# Nanobody design against a pentapeptide repeat protein

The starting nanobody covered a helical patch and neighbouring loops on a pentapeptide repeat-containing protein from Chloroflexota. The helical patch was largely polar, while the loops offered a tryptophan, accessible backbone and acidic side chains.

Target sequence: MANQQHLDLLKQSVHVWNQWRQEHPNILPDLSHSDLSWACLSNADLSGVNLNGVDFTWADLYRANLIKANLSQANLSGADLSGTHLCRANLDGADLNGALLYRANLRDTDLSQTNLQKAVLEETVLN

Starting nanobody, numbered sequentially: EVQLVESGGGLVQAGGSLRLSCVASGITLERRGTAWYRQPPGNERDWVATISRDEGYYADSVKGRFTVSRDNAKNTLYLQMNSLEPEDTATYYCWDDRDLIWGQGTLVTVSS

In silico complex, binder last:
């Protein structure tokens, strides 16, 4: 379950969140099972974050850093993941139906259990 | 080219009100995470308020006194500042999370 303090901080400001991440590099935030549908998270540093079962439906994740993030069972349908860094992310059981992955980096990411139906994969980096 | 232009700053007495505007060009503010920051004289730029998902979020120091809003037809972000205190004296900046761009700022001076 999400840590409410982490969730509240992210909702306040991506810029403040990113500064907090830089100041506390040893804290691994927990945003699991949270409702972040339609959230405005462009450029957010979500690297290594526990996002298991998160609702990112139609979220704006443009150029977000999701390296090593746990997105297992996440709903990313319709999300804008253009330019994201998803290297070594866990996408097992994730739903990326209709997601925009233009120029996203999915290197070293196992997509065998991931729904990519209708995803836009132009210039996407795949294994 | 993307630009954010703030206006509405000025001199106001403590307890007074002021409304700041941030007009965007080259981008559409609808569905963006955009925010107000302020830089008090001689200090760092501090977060003030964010509008995201049509909800407003506020720093503790301004909660209950300031309201952030957006007019999509005018592509303009607003900050309504009530019950102003001398500590609110700062240059106020508009910020866009997606394009990582600042406006040029508008000065607010609150006198006692």
């Amino acid at each position: 379950m999400a840590n409410q303090q982490h969730l509240d901080l992210l909702k306040q400001s991506v810029h403040v969140w990113n500064q907090w991440r830089q100041e506390h590099p040893n804290i691994l935030p927990d945003l699991s099972h949270s409702d972040l549908s339609w959230a405005c998270l462009s450029n957010a540093d979500l690297s290594g974050v526990n996002l298991n079962g998160v609702d990112f439906t139609w979220a704006d994740l443009y150029r977000a850093n999701l390296i090593k993030a746990n997105l297992s069972q996440a709903n990313l349908s319709g999300a804008d993941l253009s330019g994201t860094h998803l290297c070594r992310a866990n996408l097992d059981g994730a739903d990326l139906n209709g997601a925009l992955l233009y120029r996203a980096n999915l290197r070293d990411t196992d997509l065998s259990q991931t729904n990519l139906q209708k995803a836009v994969l132009e210039e996407t980096v795949l294994n | 080219e993307v630009q954010l232009v703030e206006s509405g700053g000025g001199l106001v007495q403590a307890g007074g009100s002021l409304r700041l505007s941030c007009v965007a060009s080259g981008i559409t503010l609808e569905r963006r995470g955009t925010a107000w920051y302020r830089q008090p004289p001689g200090n760092e730029r501090d977060w003030v308020a964010t509008i995201s998902r049509d909800e407003g979020y506020y720093a503790d120091s301004v909660k209950g006194r300031f309201t952030v809003s957006r007019d999509n037809a005018k592509n303009t972000l607003y900050l309504q500042m009530n019950s102003l205190e001398p500590e609110d004296t700062a240059t106020y900046y508009c910020w866009d999370d997606r394009d990582l761009i600042w406006g040029q700022g508008t000065l607010v001076t609150v006198s006692s």

The binder's framework Tyr37 and Trp47 and CDR2 Thr50 and Tyr57 met the target between Lys11 and Val16. Its Arg31 (CDR1) and Arg53 (CDR2) lay against target Trp38, while CDR3 reached Asn43, Asp60 and Asp80. All structures here were computed, so every effect on binding is a prediction rather than a measurement.

## 1. S52L+R53K

S52L+R53K in CDR2 was predicted to bind far worse than the starting template. Ser52 had grazed target Cys40, and Arg53 had hydrogen-bonded to the target's Ser37 backbone. Lysine kept the charge, so leucine's bulk was a possible cause, but no reliable pose emerged.

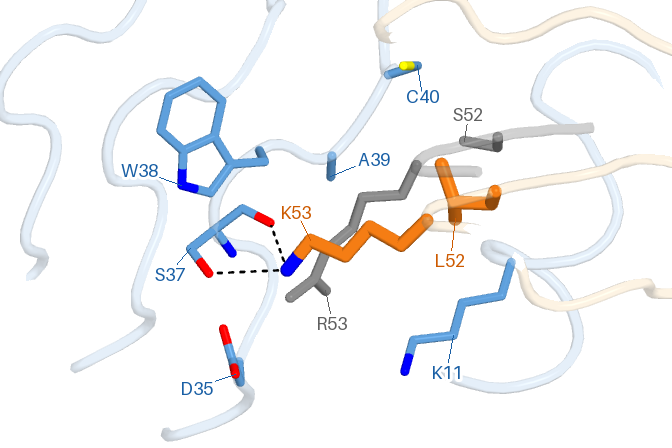
R53K and S52L near target Ser37, Trp38 and Cys40, with old side chains gray, new ones orange and target residues blue. These views use one predicted model apiece and draw its polar contacts as dashes; the text follows the consensus of the predictions, so the two can differ.

## 2. R32K+R53P+Y57D+D97E

R32K+R53P+Y57D+D97E, spanning all three CDRs, brought a large predicted loss. The binder could not be placed reliably. Proline cannot donate Arg53's hydrogen bond, and aspartate lacks the ring that Tyr57 had laid against target Lys11 and Gln12.

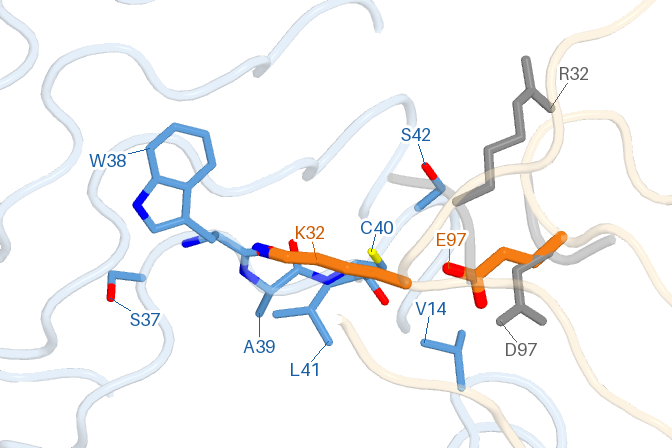
D97E and R32K, overlaid on the template's pose, near target Val14 and Cys40.

## 3. S52Q+R53H+R98I+L100T

With S52Q+R53H+R98I+L100T, the modelled interface deteriorated sharply. In CDR3, Arg98 had formed salt bridges with target Asp60 and Asp80, and Leu100 had rested on Asn43. Isoleucine cannot pair with acids, though without a dependable pose the CDR2 substitutions were equally suspect.

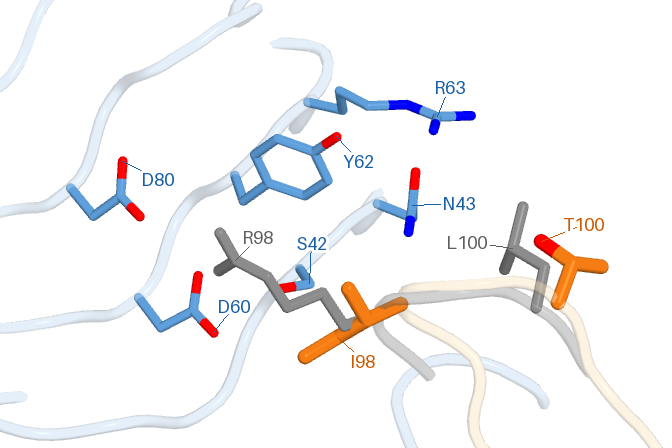
R98I and L100T, overlaid on the template's pose, near target Asn43, Asp60 and Asp80.

## 4. G33T+R53H+Y57D+L100V

G33T+R53H+Y57D+L100V was a much poorer predicted binder, with no settled orientation. Threonine added bulk where CDR1 Gly33 had brushed target Cys40, and histidine may have been too short to keep Arg53's bond to target Ser37.

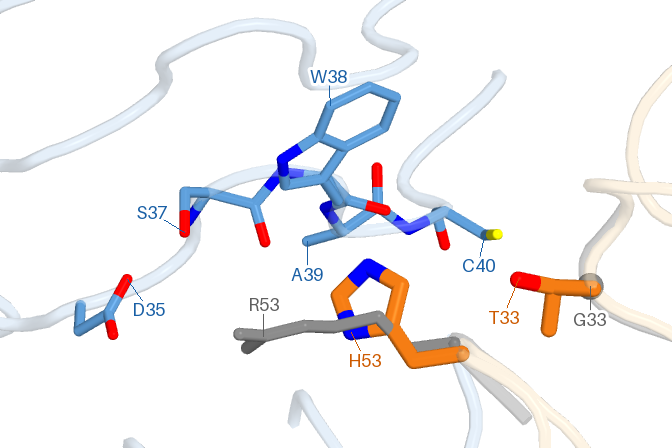
R53H and G33T, overlaid on the template's pose, near target Ser37, Trp38 and Cys40.

## 5. G33Y+Y57Q+W95D+R98G

G33Y+Y57Q+W95D+R98G was predicted to impair binding severely. It removed Tyr57's ring, Arg98's charge and CDR3 Trp95, which had lightly touched target His15. Tyrosine might also have crowded target Cys40, but the pose was too uncertain to tell.

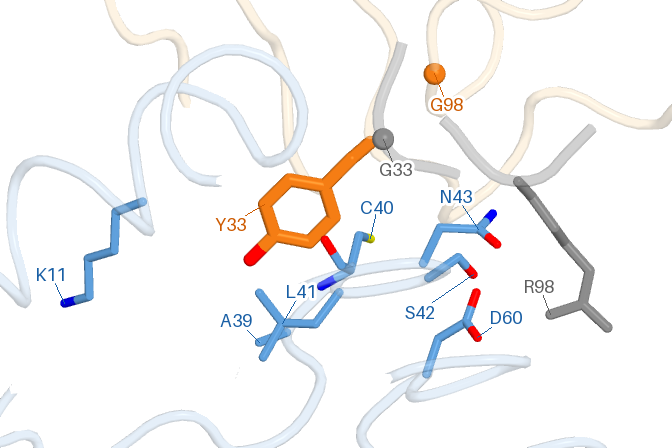
R98G and G33Y, overlaid on the template's pose, near target Cys40, Asn43 and Asp60.

## 6. G33L+Y57H+D97G+L100F

A large predicted loss followed G33L+Y57H+D97G+L100F, leaving the new contacts undefined. Binder Asp97 had bonded to target Asn43 through its backbone. Glycine retains those atoms but may have loosened CDR3, while leucine and phenylalanine demanded more room.

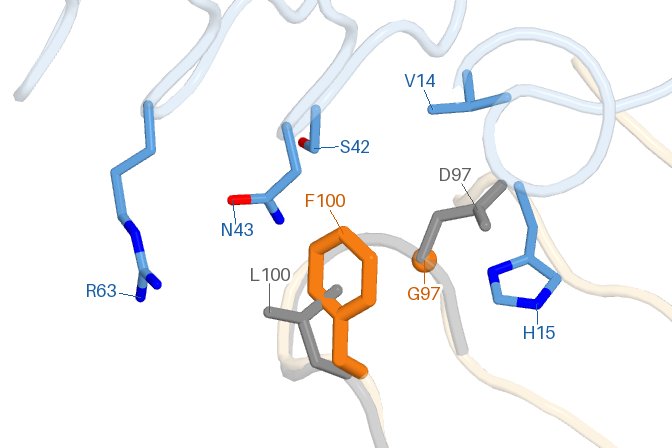
L100F and D97G, overlaid on the template's pose, near target His15 and Asn43.

## 7. E55R+Y57K+D97S+L100Q

E55R+Y57K+D97S+L100Q was predicted to bind far worse and found no convincing placement. CDR2 Glu55 had made no lasting contact, but replacing Tyr57 with lysine would put a positive charge beside target Lys11, a plausible source of repulsion.

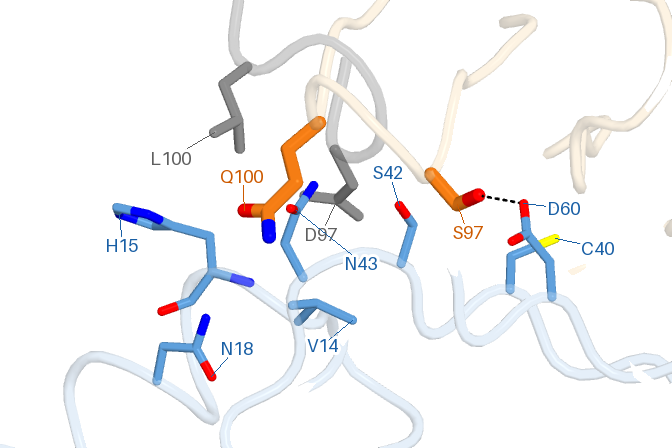
D97S and L100Q near target Val14, His15 and Asn43.

## 8. R32P+G33L+S52E+L100M

The modelled interface deteriorated greatly with R32P+G33L+S52E+L100M. Binder Arg32, Gly33 and Ser52 had all skimmed target Cys40. Proline may have reshaped CDR1 while larger neighbours crowded that spot, although no trustworthy complex was available to confirm it.

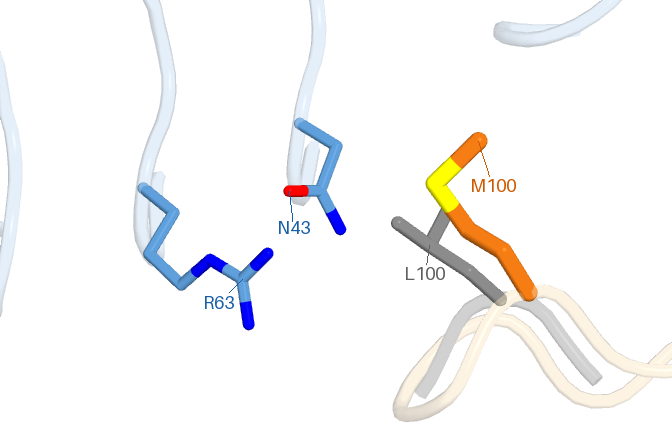
L100M, overlaid on the template's pose, near target Asn43 and Arg63.

## 9. R53K+R98N

R53K+R98N made a far poorer predicted binder whose position was unresolved. Asparagine lacks the charge behind Arg98's salt bridges and the length that had spanned target Ser42 and Tyr62. That may have mattered, but its effect was not isolated.

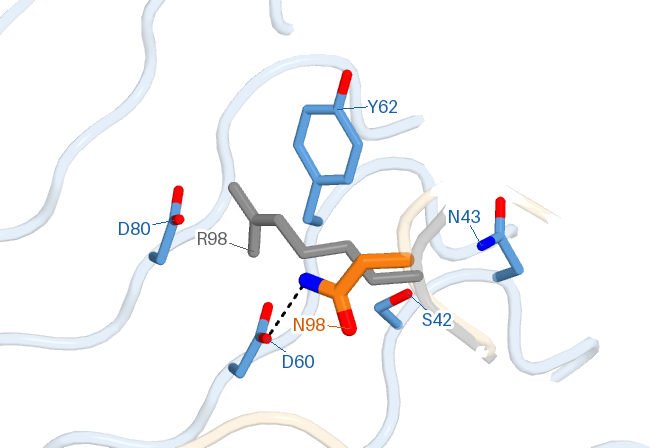
R98N near target Asp60, Tyr62 and Asp80.

## 10. T50Y+R53Y+Y57D+D97S

T50Y+R53Y+Y57D+D97S was predicted to impair binding greatly. Binder Thr50 and Arg53 had hydrogen-bonded to the target backbone at Gln12 and Ser37, respectively. Rigid tyrosine rings probably could not reproduce that geometry, and no credible alternative pose appeared.

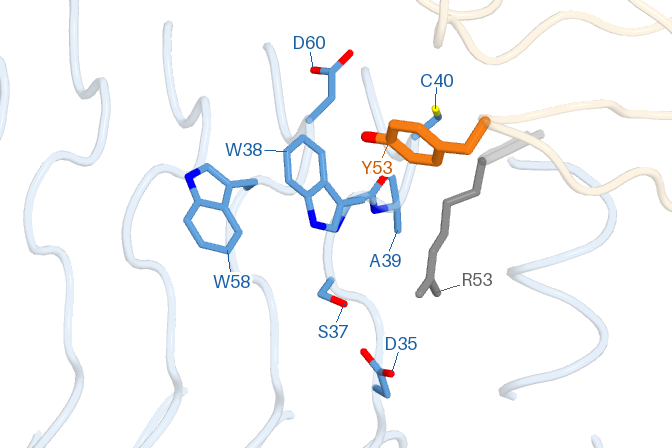
R53Y, overlaid on the template's pose, near target Asp35, Ser37 and Trp38.

## 11. R53K+Y57L+D97E+R98Q

R53K+Y57L+D97E+R98Q produced a steep predicted loss and an uncertain pose. Although chemically moderate, the substitutions removed both the ring beside target Lys11 and the charge facing target Asp60 and Asp80, perhaps weakening separate anchors at once.

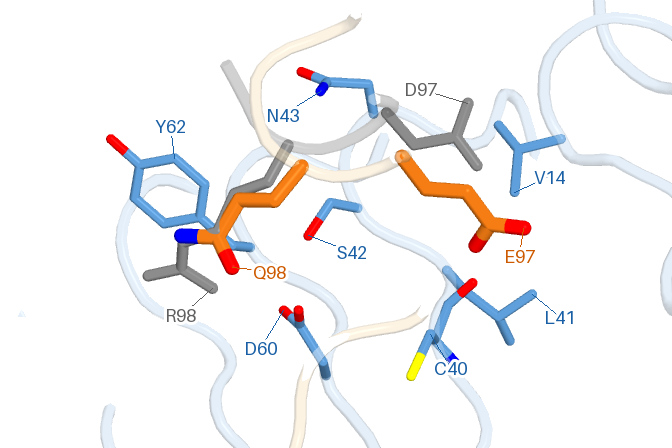
R98Q and D97E near target Asn43, Asp60 and Tyr62.

## 12. S52T+Y57H

S52T+Y57H was predicted to bind worse. Thr52 made fuller contact with target Cys40 than serine had, while His57 kept target Lys11 but lost Gln12. The smaller, more polar ring may have cost more than the added methyl group returned.

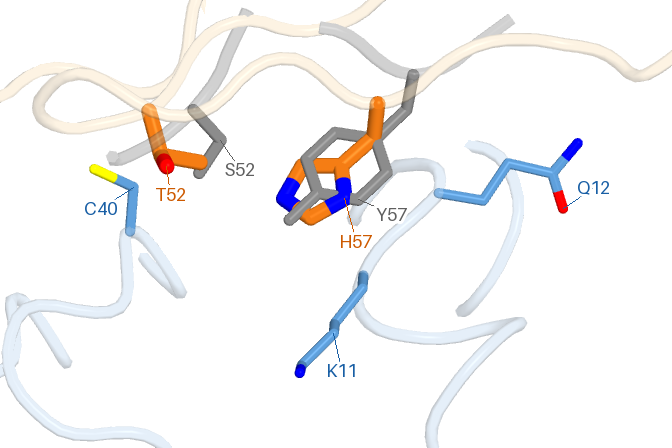
Y57H and S52T near target Lys11, Gln12 and Cys40.

## 13. E30S+D54S+D99E+L100Q

With E30S+D54S+D99E+L100Q, the modelled interface deteriorated. Binder positions 30, 54 and 99 had no persistent contacts before or after, and Gln100 still met target Asn43. The losses lay elsewhere, suggesting an indirect shift: Trp47 left target Val16, Tyr57 left Gln12, and Arg53 lost its bond to Ser37.

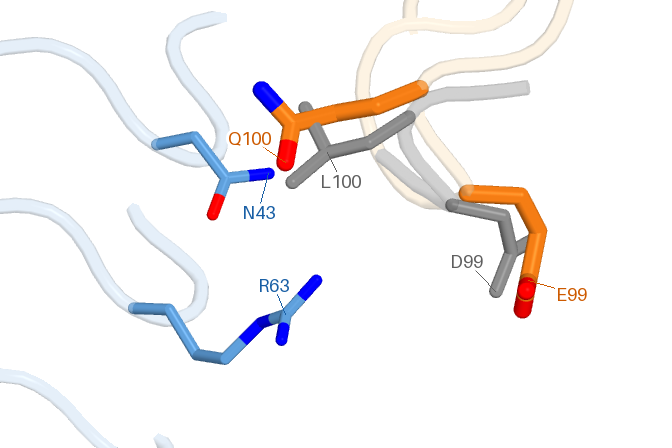
L100Q and D99E near target Asn43 and Arg63.

## 14. R53K+W95H

R53K+W95H was a better predicted binder and became the template. Lys53, also a long cationic donor, preserved arginine's contacts with target Ser37 and Trp38. His95 gave up tryptophan's faint contact with target His15, and Tyr57 lost target Gln12. These contacts did not explain the gain.

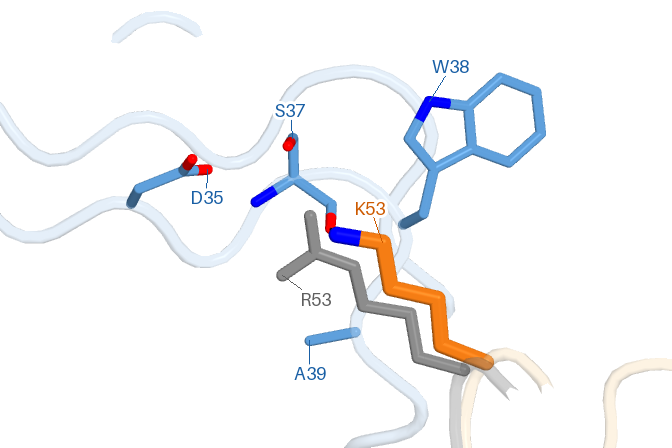
R53K near target Asp35, Ser37 and Trp38.

## 15. G33E+T50G+Y57F+R98L

Against the new template, G33E+T50G+Y57F+R98L was predicted to bind far worse. Glycine removed the hydroxyl Thr50 had offered target Gln12, leucine could not form Arg98's salt bridges, and glutamate added bulk near target Cys40. With no clear pose, the cause remained open.

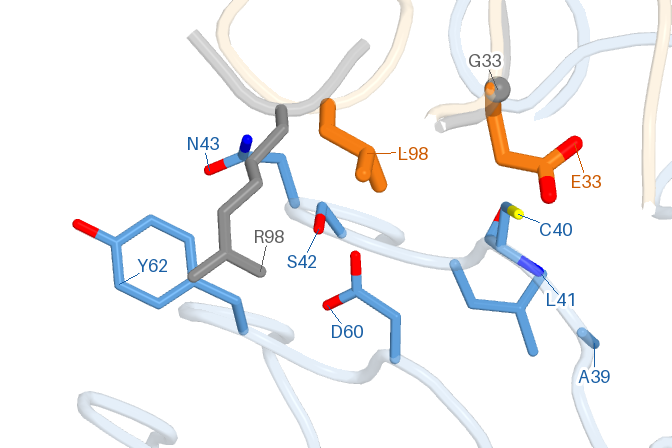
R98L and G33E, overlaid on the template's pose, near target Cys40, Asp60 and Tyr62.

## 16. K53R+D54S+H95W+L100Q

K53R+D54S+H95W+L100Q caused a large predicted loss. Restored Trp95 brushed target His15, and restored Arg53 lay on target Trp38 but missed the Ser37 backbone. That bond also vanished in variant 13, which shared D54S+L100Q, so binder Asp54 may have helped position its neighbour.

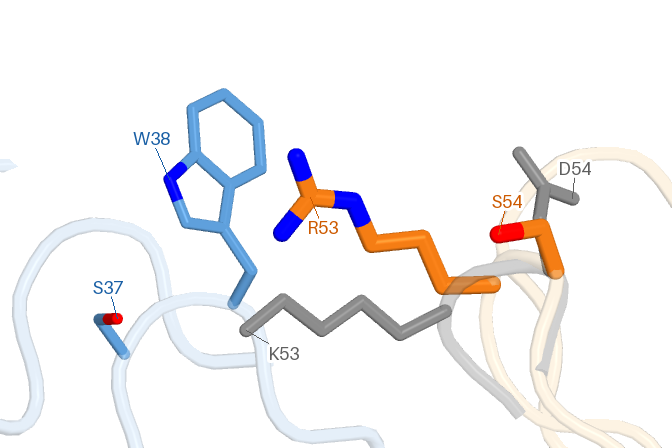
K53R and D54S near target Ser37 and Trp38.

## 17. T50N+S52Y+Y57W+R98A

T50N+S52Y+Y57W+R98A was predicted to improve binding and was kept. Asn50's amide suited the exposed target backbone, bonding at Lys11 as well as Gln12. Tyr52 traded serine's marginal contact for packing against target Lys11 and Ala39, and Trp57's broader ring covered target Asp8 along with Lys11. Binder Arg31 and Trp47 gained bonds to the target backbone at Trp58 and Gln12, respectively, and Lys53 formed a salt bridge with target Asp35.

Ala98 retained only its backbone bond to target Asn43. Binder Trp47, Lys53 and Leu100 also lost their respective packing against target Ser13, Trp38 and Asn43. The richer CDR2 contacts probably outweighed these losses, though no substitution was tested alone.

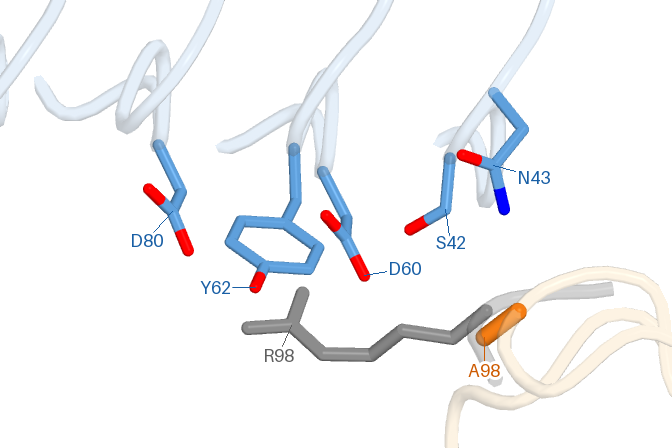
R98A near target Asn43, Asp60 and Asp80.

## What the predictions favored

Variant 17 was the best design, carrying T50N+S52Y+R53K+Y57W+W95H+R98A, and was predicted to bind far better than the start.

Final sequence: EVQLVESGGGLVQAGGSLRLSCVASGITLERRGTAWYRQPPGNERDWVANIYKDEGWYADSVKGRFTVSRDNAKNTLYLQMNSLEPEDTATYYCHDDADLIWGQGTLVTVSS

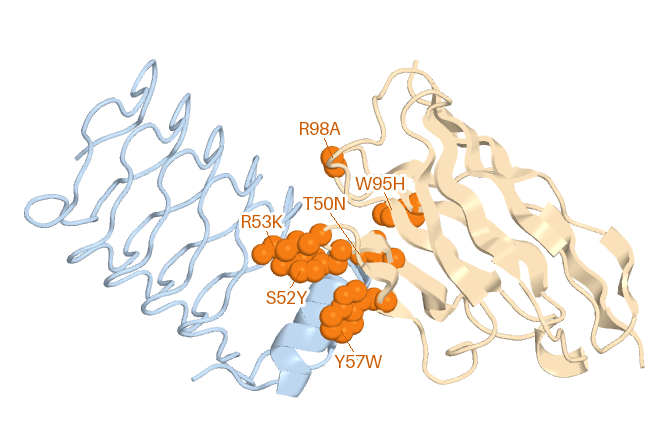
The final complex, with the target pale blue, the binder pale orange and substituted side chains as orange spheres.

The predictions favored an interface centred on CDR2: a compact hydrogen-bonding side chain at 50, aromatics at 52 and 57 against target Lys11, and lysine at 53 for target Asp35 and Ser37. Binder Arg31 held target Trp38, and Trp47 covered Gln12 and Val16. Binder Tyr37, His95 and Trp102 gathered around target His15, while Asp97 bonded to the target backbone at Val14 and His15.

The CDR3 backbone at 97 and 98 engaged target Asn43. Arg98's salt bridges were dispensable alongside the remodelled CDR2, although every other variant lacking them fared much worse. The predictions also argued against enlarging binder Gly33, putting small or charged residues at 57, or replacing Asp54, Asp97 or Leu100. Each of these cautions rested on combined substitutions.